A helical surface that mixes tyrosines and alanines with charged side chains poses a double problem: a binder must cover rings and methyl groups while leaving each polar group either a partner or access to water. Such is the site on Cmr5, a protein associated with the CRISPR type III-B/RAMP module, and the binder here is a nanobody. None of these designs has been made or assayed, so every structure and binding effect is a prediction.

Target sequence: MNLEYEAAKTAHYIVKECEQGGISSREVENVITKTLGVLQENGIYGCIIYLYSLSDDKESNNIIISKLLQMLKLLGVETPVNVNDYENVLKFIIDNVCNDLEKLLMLKQLWEQTLVYARYASKARK

Starting nanobody: QVQLVESGGGLVQPGGSLRLSCAASRSISSGYVLGWYRQAPGKERESVASHLSKGGTFYADSVKGRFTISRDNAKNTVYLQMNSLKPEDTAVYYCTTFDLSRDRISWGQGTQVTVSS

Co-folded model of the target and the binder:
């Protein structure tokens, strides 16, 4: 299974799309670092809340959550239908990922690896 | 910090080949992402190729199928084989290492590649 490749690919496009949207490499690195910390401390659920809870509604957060949710397909899980409604996304994750410990642990590891590689990619563009 | 020294750059005609080398000052056998970046005049630095920590590789779309990253752990060296070179490949090429355990990136000083008829 090419999960390392998929994590690296997703990380590359997160940083590239943020840069194309005019978001500085420093800002991208900061958001990725905070997201990774929240994921490690609070898990998938906390990570989603963090990315949606921002009062400043930064485009980088939207790019990150969109790309991370697209990775659900790698686990045989459809992506959420209404990604603009964070309560819908949370319910979807509870119903389709959190009910399966193996999927939950795999998704957390996949997202962690993606964010580590994204931090590398953002540091490399400074 | 890992010290990196690139070599193998030069002038080549379109369609030609070059092999870049990057010698590392210490072991890079595990726990590192190895990479090549390039920067053309007046442009931002961009990723070219990466050798991932568990053995996978990743390439920018513009070089996929033409460039190959590889490593020789015994020599602490990473390579970039560049085939079917195009004028748009003209740039300074930089070697990088990313130490996953220390969250630290190291850069070489760069080697010039020029593709011109």
């Amino acid at each position: 299974m090419n999960l390392e490749y998929e994590a690296a690919k997703t990380a590359h496009y997160i940083v590239k799309e943020c840069e194309q949207g005019g978001i500085s490499s420093r800002e991208v690195e900061n958001v990725i670092t905070k997201t990774l910390g929240v994921l490690q401390e609070n898990g998938i659920y906390g990570c989603i809340i963090y990315l949606y809870s921002l009062s400043d509604d930064k485009e980088s957060n939207n790019i990150i959550i969109s790309k991370l949710l697209q990775m659900l397909k790698l686990l045989g899980v459809e992506t959420p239908v209404n990604v603009n409604d964070y309560e819908n996304v949370l319910k979807f994750i509870i119903d389709n990922v959190c009910n399966d410990l193996e999927k939950l642990l795999m998704l957390k590891q996949l997202w962690e690896q993606t964010l580590v590689y994204a931090r590398y990619a953002s540091k490399a563009r400074k | 910090q890992v010290q990196l020294v690139e070599s193998g750059g030069g002038l080549v005609q379109p369609g030609g080949s070059l092999r870049l080398s990057c010698a590392a000052s210490r072991s890079i056998s595990s726990g590192y992402v190895l990479g090549w970046y390039r920067q053309a005049p007046g442009k931002e630095r961009e990723s070219v190729a990466s050798h991932l920590s568990k053995g996978g590789t990743f390439y920018a779309d513009s070089v996929k199928g033409r460039f190959t990253i590889s490593r020789d752990n015994a020599k602490n060296t990473v390579y970039l084989q560049m085939n079917s070179l195009k004028p748009e490949d003209t740039a300074v090429y930089y070697c990088t290492t990313f130490d996953l355990s220390r969250d630290r990136i190291s850069w070489g000083q760069g080697t010039q590649v020029t593709v011109s008829s």

Numbering is sequential along each chain and follows no antibody scheme. At the start, the nanobody's CDR2 loop meets target E4, A8, K9, H12 and Y117, while CDR3 lies against target R119, Y120, K123 and A124. The starting design is the first running best, and each step modifies the running best of that moment.

The first step pairs L52R in CDR2 with T96I in CDR3, and predicted affinity decreases. Binder L52 rests against target E4 and A8, and binder T96 hydrogen-bonds to target Y120. The variant has no reliable pose, so its contacts are unknown. Either a charge beside A8 or the loss of the threonine hydroxyl could be responsible.

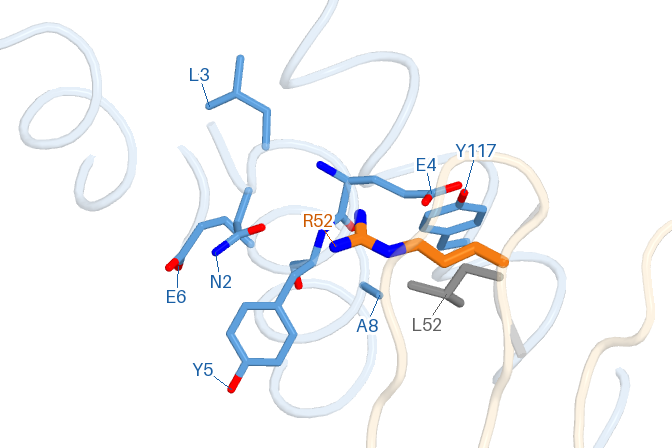
L52R is overlaid on the earlier pose near target E4, A8 and Y117, with the old side chain gray, the new one orange and target residues blue. These views use one predicted model apiece and draw its polar contacts as dashes; the text counts only contacts that most of the models share.

F58N, in CDR2, is predicted to be deleterious. The phenylalanine lies against target K9 and H12, and a small polar amide probably cannot replace that broad surface, although the new arrangement is uncertain.

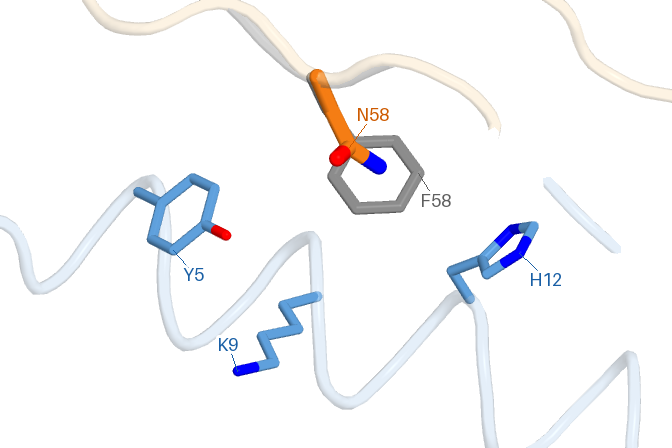
F58N is laid onto the earlier pose beside target Y5, K9 and H12.

With T96P, computed binding goes down. Proline has no hydroxyl to offer target Y120 and may also distort the backbone at the base of CDR3. No dependable model emerges to separate these explanations.

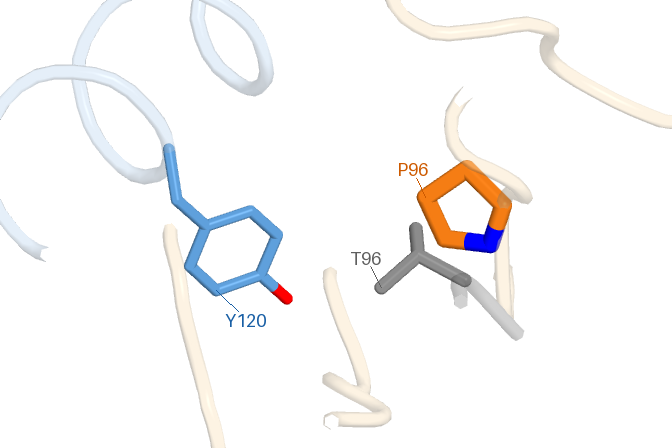
T96P is superimposed on the earlier pose next to target Y120.

L52I lowers predicted affinity. The variant cannot be placed with confidence, but since isoleucine is an isomer of leucine, shape is the likely issue: branching nearer the backbone may fit less well against target E4 and A8.

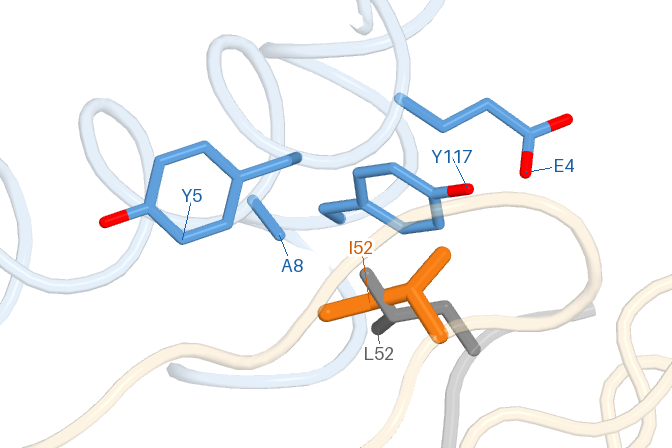
L52I is shown with target E4, Y5, A8 and Y117.

In CDR3, I105F is predicted to be deleterious. The isoleucine sits against target Y120, K123 and A124. A rigid ring may be too bulky there, though its actual placement is unresolved.

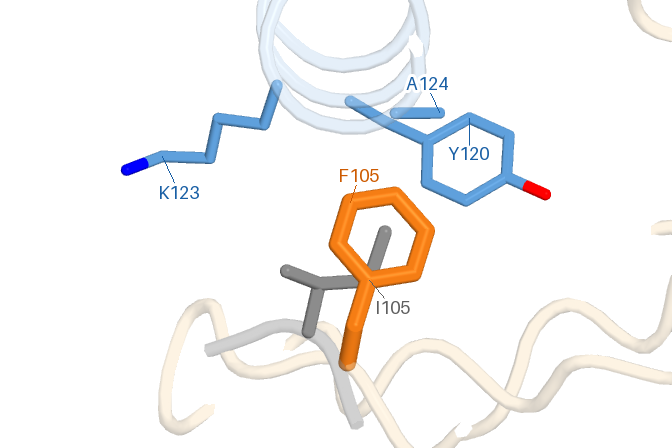
I105F appears beside target Y120, K123 and A124.

Combining S53T in CDR2 with I105Q sends computed binding down. Binder S53 hydrogen-bonds to target E4 and Y117, and an added methyl could disturb that geometry, while glutamine puts a polar group where isoleucine meets target Y120 and A124. The pose is uncertain, and neither substitution can be singled out.

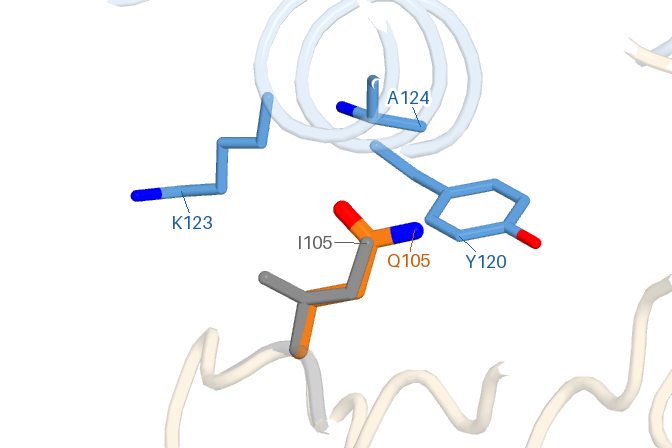
I105Q is overlaid on the earlier pose among target Y120, K123 and A124.

Predicted affinity decreases with F58P. No trustworthy pose results, but proline, like asparagine, removes the ring that covers target K9 and H12, which suggests that the ring itself matters.

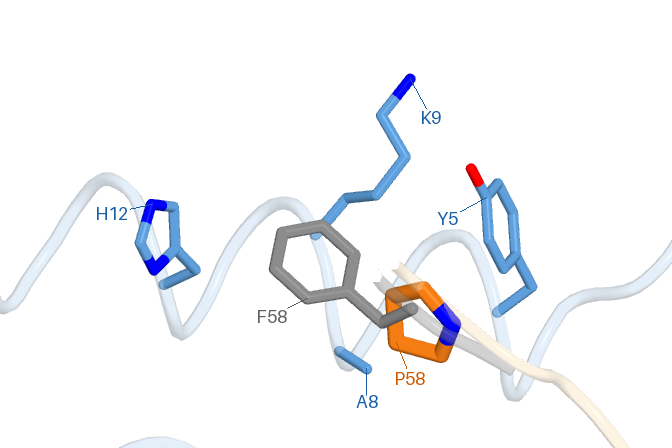
F58P is shown near target Y5, A8, K9 and H12.

S53L increases predicted affinity by a large margin and becomes the running best. The serine's side-chain hydrogen bonds to target E4 and Y117 disappear. Leucine keeps the backbone hydrogen bond to E4, adds one to Y117 and packs against that tyrosine. Elsewhere, binder F58 reaches target Y5, and binder D103 gains a backbone hydrogen bond to target K123 while nearing the like-charged target E29. Covering a tyrosine is plausibly worth more here than hydrogen bonds that water could also supply.

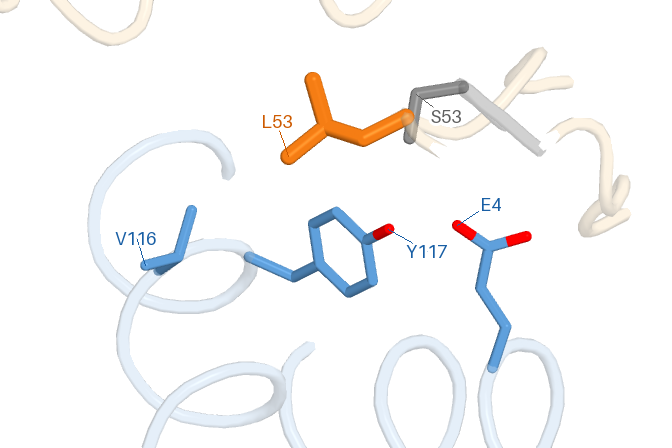
S53L is drawn with target E4, V116 and Y117.

K54R, in CDR2, is predicted to be neutral and is not kept. Both residues touch target E4 and make a backbone hydrogen bond to it, so one long cation simply stands in for another.

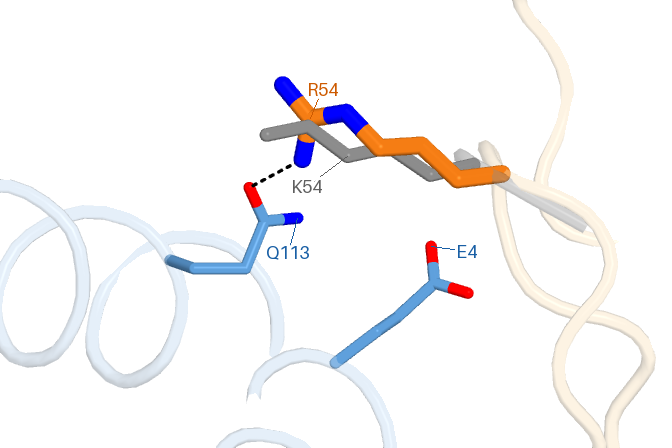
K54R appears with target E4 and Q113.

With F98Y in CDR3, computed binding goes up, and the substitution joins L53 in the running best. The phenylalanine contacts target Y120 and K123. Tyrosine stays against Y120 and adds a hydrogen bond to target R119, probably through its hydroxyl. That seems to outweigh losing both the ring's contact with K123 and the backbone bond between binder D103 and that lysine.

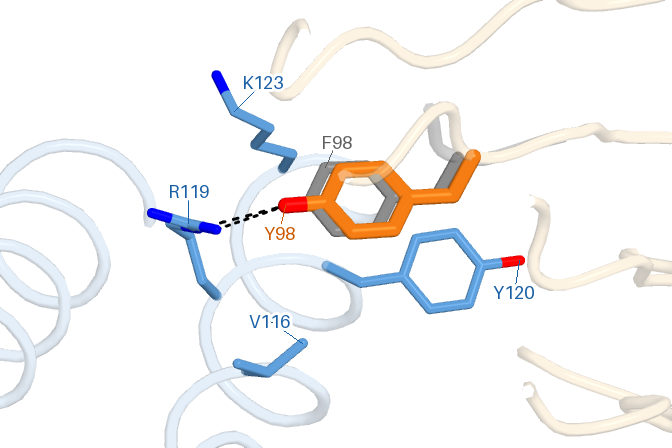
F98Y is shown among target V116, R119, Y120 and K123.

G56R in CDR2 and D103W in CDR3 together decrease predicted affinity sharply. Binder G56 makes a backbone hydrogen bond to target E4, and binder D103 forms salt bridges with target R119 and K123. Tryptophan cannot form those bridges, and arginine may strain the loop where glycine is comfortable. With two changes and no reliable pose, the cause stays open.

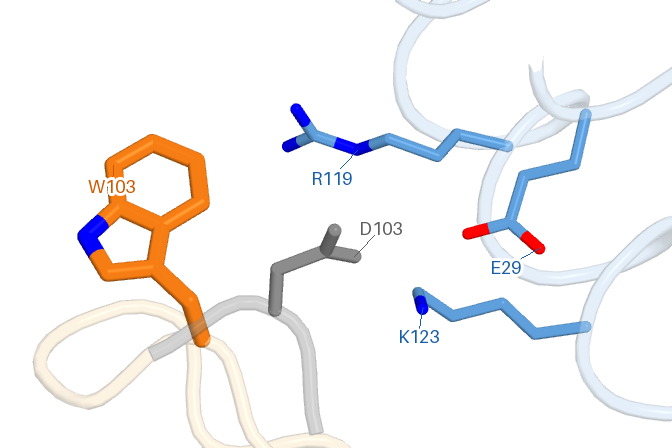
D103W is laid onto the earlier pose near target E29, R119 and K123.

L52I, now on the background of L53 and Y98, is predicted to be strongly deleterious. Binder L52 here touches target Y117 as well as E4 and A8. The isoleucine variant again lacks a convincing pose, reinforcing the inference that this position is sensitive to shape.

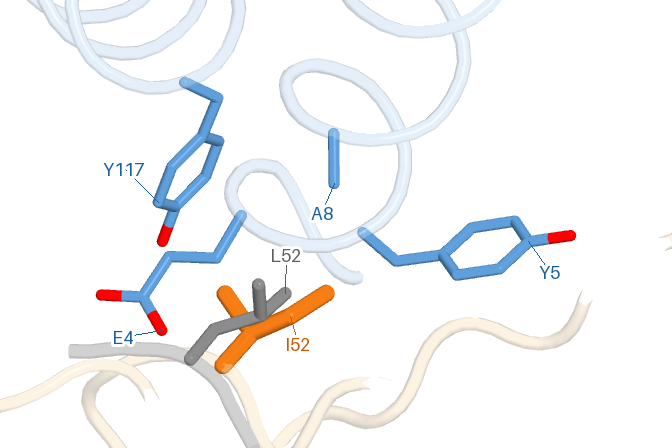
L52I is drawn beside target E4, Y5, A8 and Y117.

Computed binding goes down steeply with Y98R. The tyrosine supplies a ring for target Y120 and a hydrogen bond for target R119. Arginine's contacts cannot be assigned, but it would bring positive charge toward target R119 and K123, where repulsion is likely.

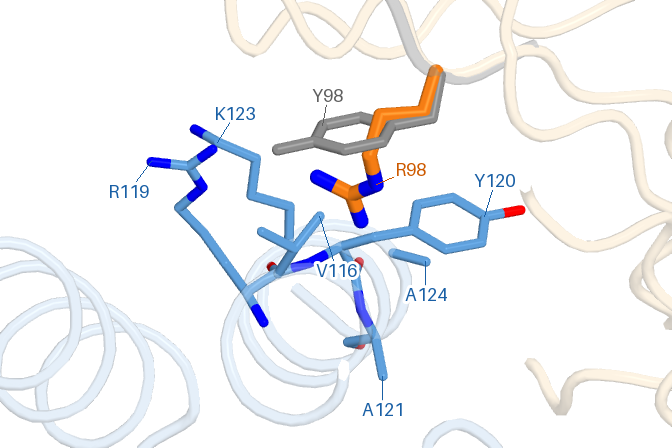
Y98R is superimposed on the earlier pose by target R119, Y120 and K123.

The pair L53R and Y98L brings a large decrease in predicted affinity. One replaces the leucine on target Y117 with a charged residue, and the other removes the ring and hydroxyl serving target Y120 and R119. Either could hurt, and the complex is too uncertain to say more.

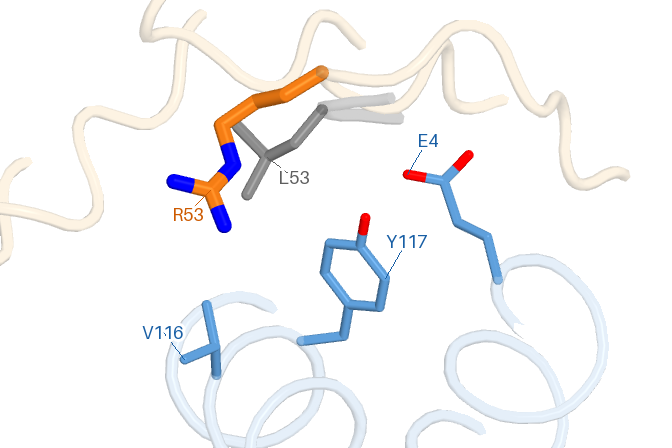
L53R is overlaid on the earlier pose with target E4, V116 and Y117.

L100V and I105L, both in CDR3, are together predicted to be beneficial, and both enter the running best. Position 100 still touches target V116, and position 105 still meets target Y120, K123 and A124. Binder Y98 picks up contact with K123, while framework D61 loses its hydrogen bond to target Y13. A closer fit is plausible, but these contacts neither explain the gain clearly nor assign it to one substitution.

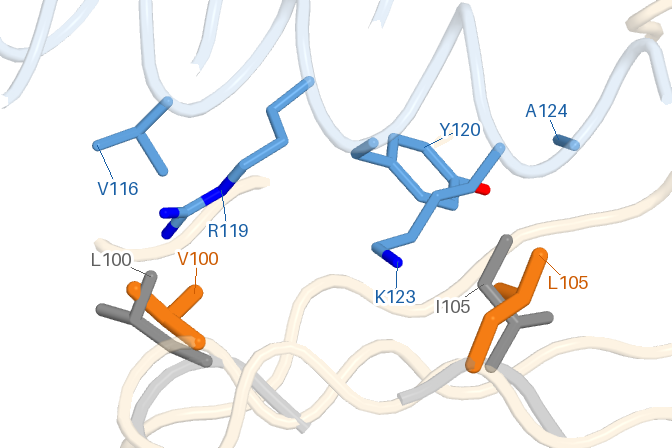
I105L and L100V are shown with target V116, Y120, K123 and A124.

With T96Y, predicted affinity decreases. Tyrosine retains a hydrogen bond to target Y120 and adds packing against it, and the bond from binder D61 to target Y13 returns. However, binder L105 loses contact with Y120, and binder Y98 with target K123. The larger residue appears to gain its contact at its neighbours' expense.

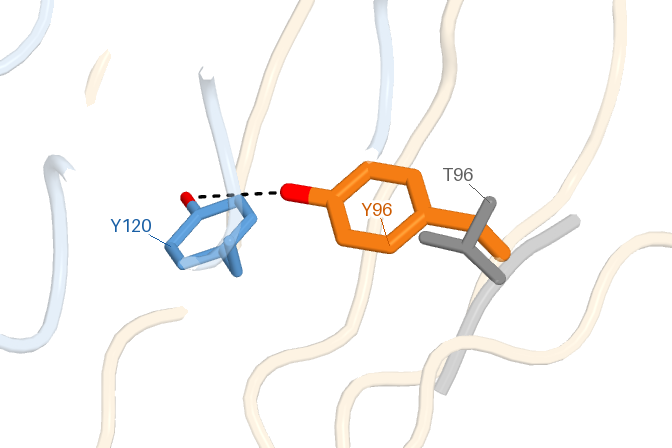
T96Y appears next to target Y120.

K54G leaves computed binding about the same, and the running best keeps its lysine. Glycine gives up the packing on target E4 but preserves the backbone hydrogen bond. Taken with K54R, this suggests that the side chain contributes little.

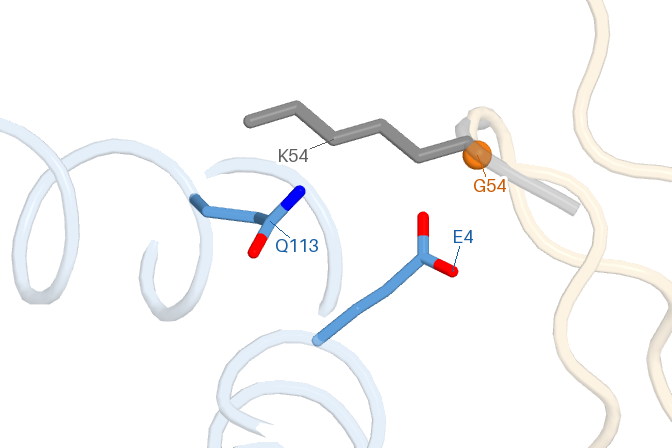
K54G is drawn with target E4 and Q113.

G55L, in CDR2, is predicted to be strongly deleterious. Both glycine and leucine only graze target E4, so contacts do not explain the result. The loop may need a backbone conformation that glycine adopts more easily.

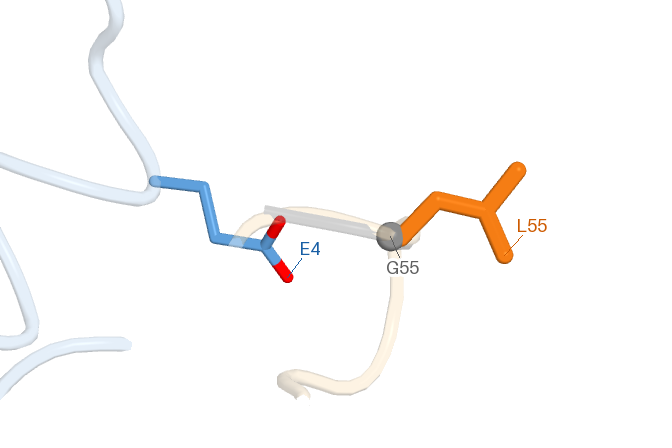
G55L is shown near target E4.

The best design overall carries S53L, F98Y, L100V and I105L. Its predicted affinity is far higher than that of the start, and its interface is modelled with confidence.

Final nanobody: QVQLVESGGGLVQPGGSLRLSCAASRSISSGYVLGWYRQAPGKERESVASHLLKGGTFYADSVKGRFTISRDNAKNTVYLQMNSLKPEDTAVYYCTTYDVSRDRLSWGQGTQVTVSS

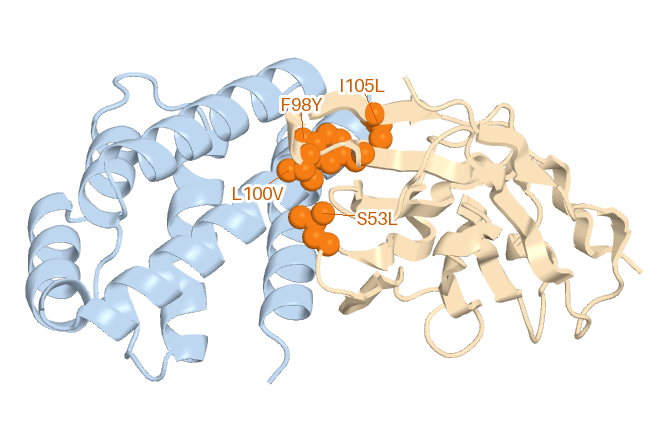
The whole final complex shows the target in pale blue and the binder in pale orange, with side chains that differ from the start as orange spheres.

The predictions favor a binder that covers target Y117 and Y120 with closely fitting side chains and supplies polar partners around them. In CDR2, that means leucines at 52 and 53 against Y117, phenylalanine at 58 across target Y5, A8, K9 and H12, and backbone hydrogen bonds from 53, 54 and 56 to target E4. Position 54 tolerates arginine or glycine, whereas glycine is preferred at 55 and possibly at 56.

In CDR3, they favor a small hydrogen-bonding threonine at 96 and a tyrosine at 98 that engages both target Y120 and R119. On the evidence of paired substitutions, they also favor aspartate at 103 facing target R119 and K123, and the aliphatic combination of valine at 100 and leucine at 105. They argue against isoleucine at 52, leucine at 55, removing the ring at 58, proline at 96, aromatic bulk at 96 or 105, and positive charge at 98.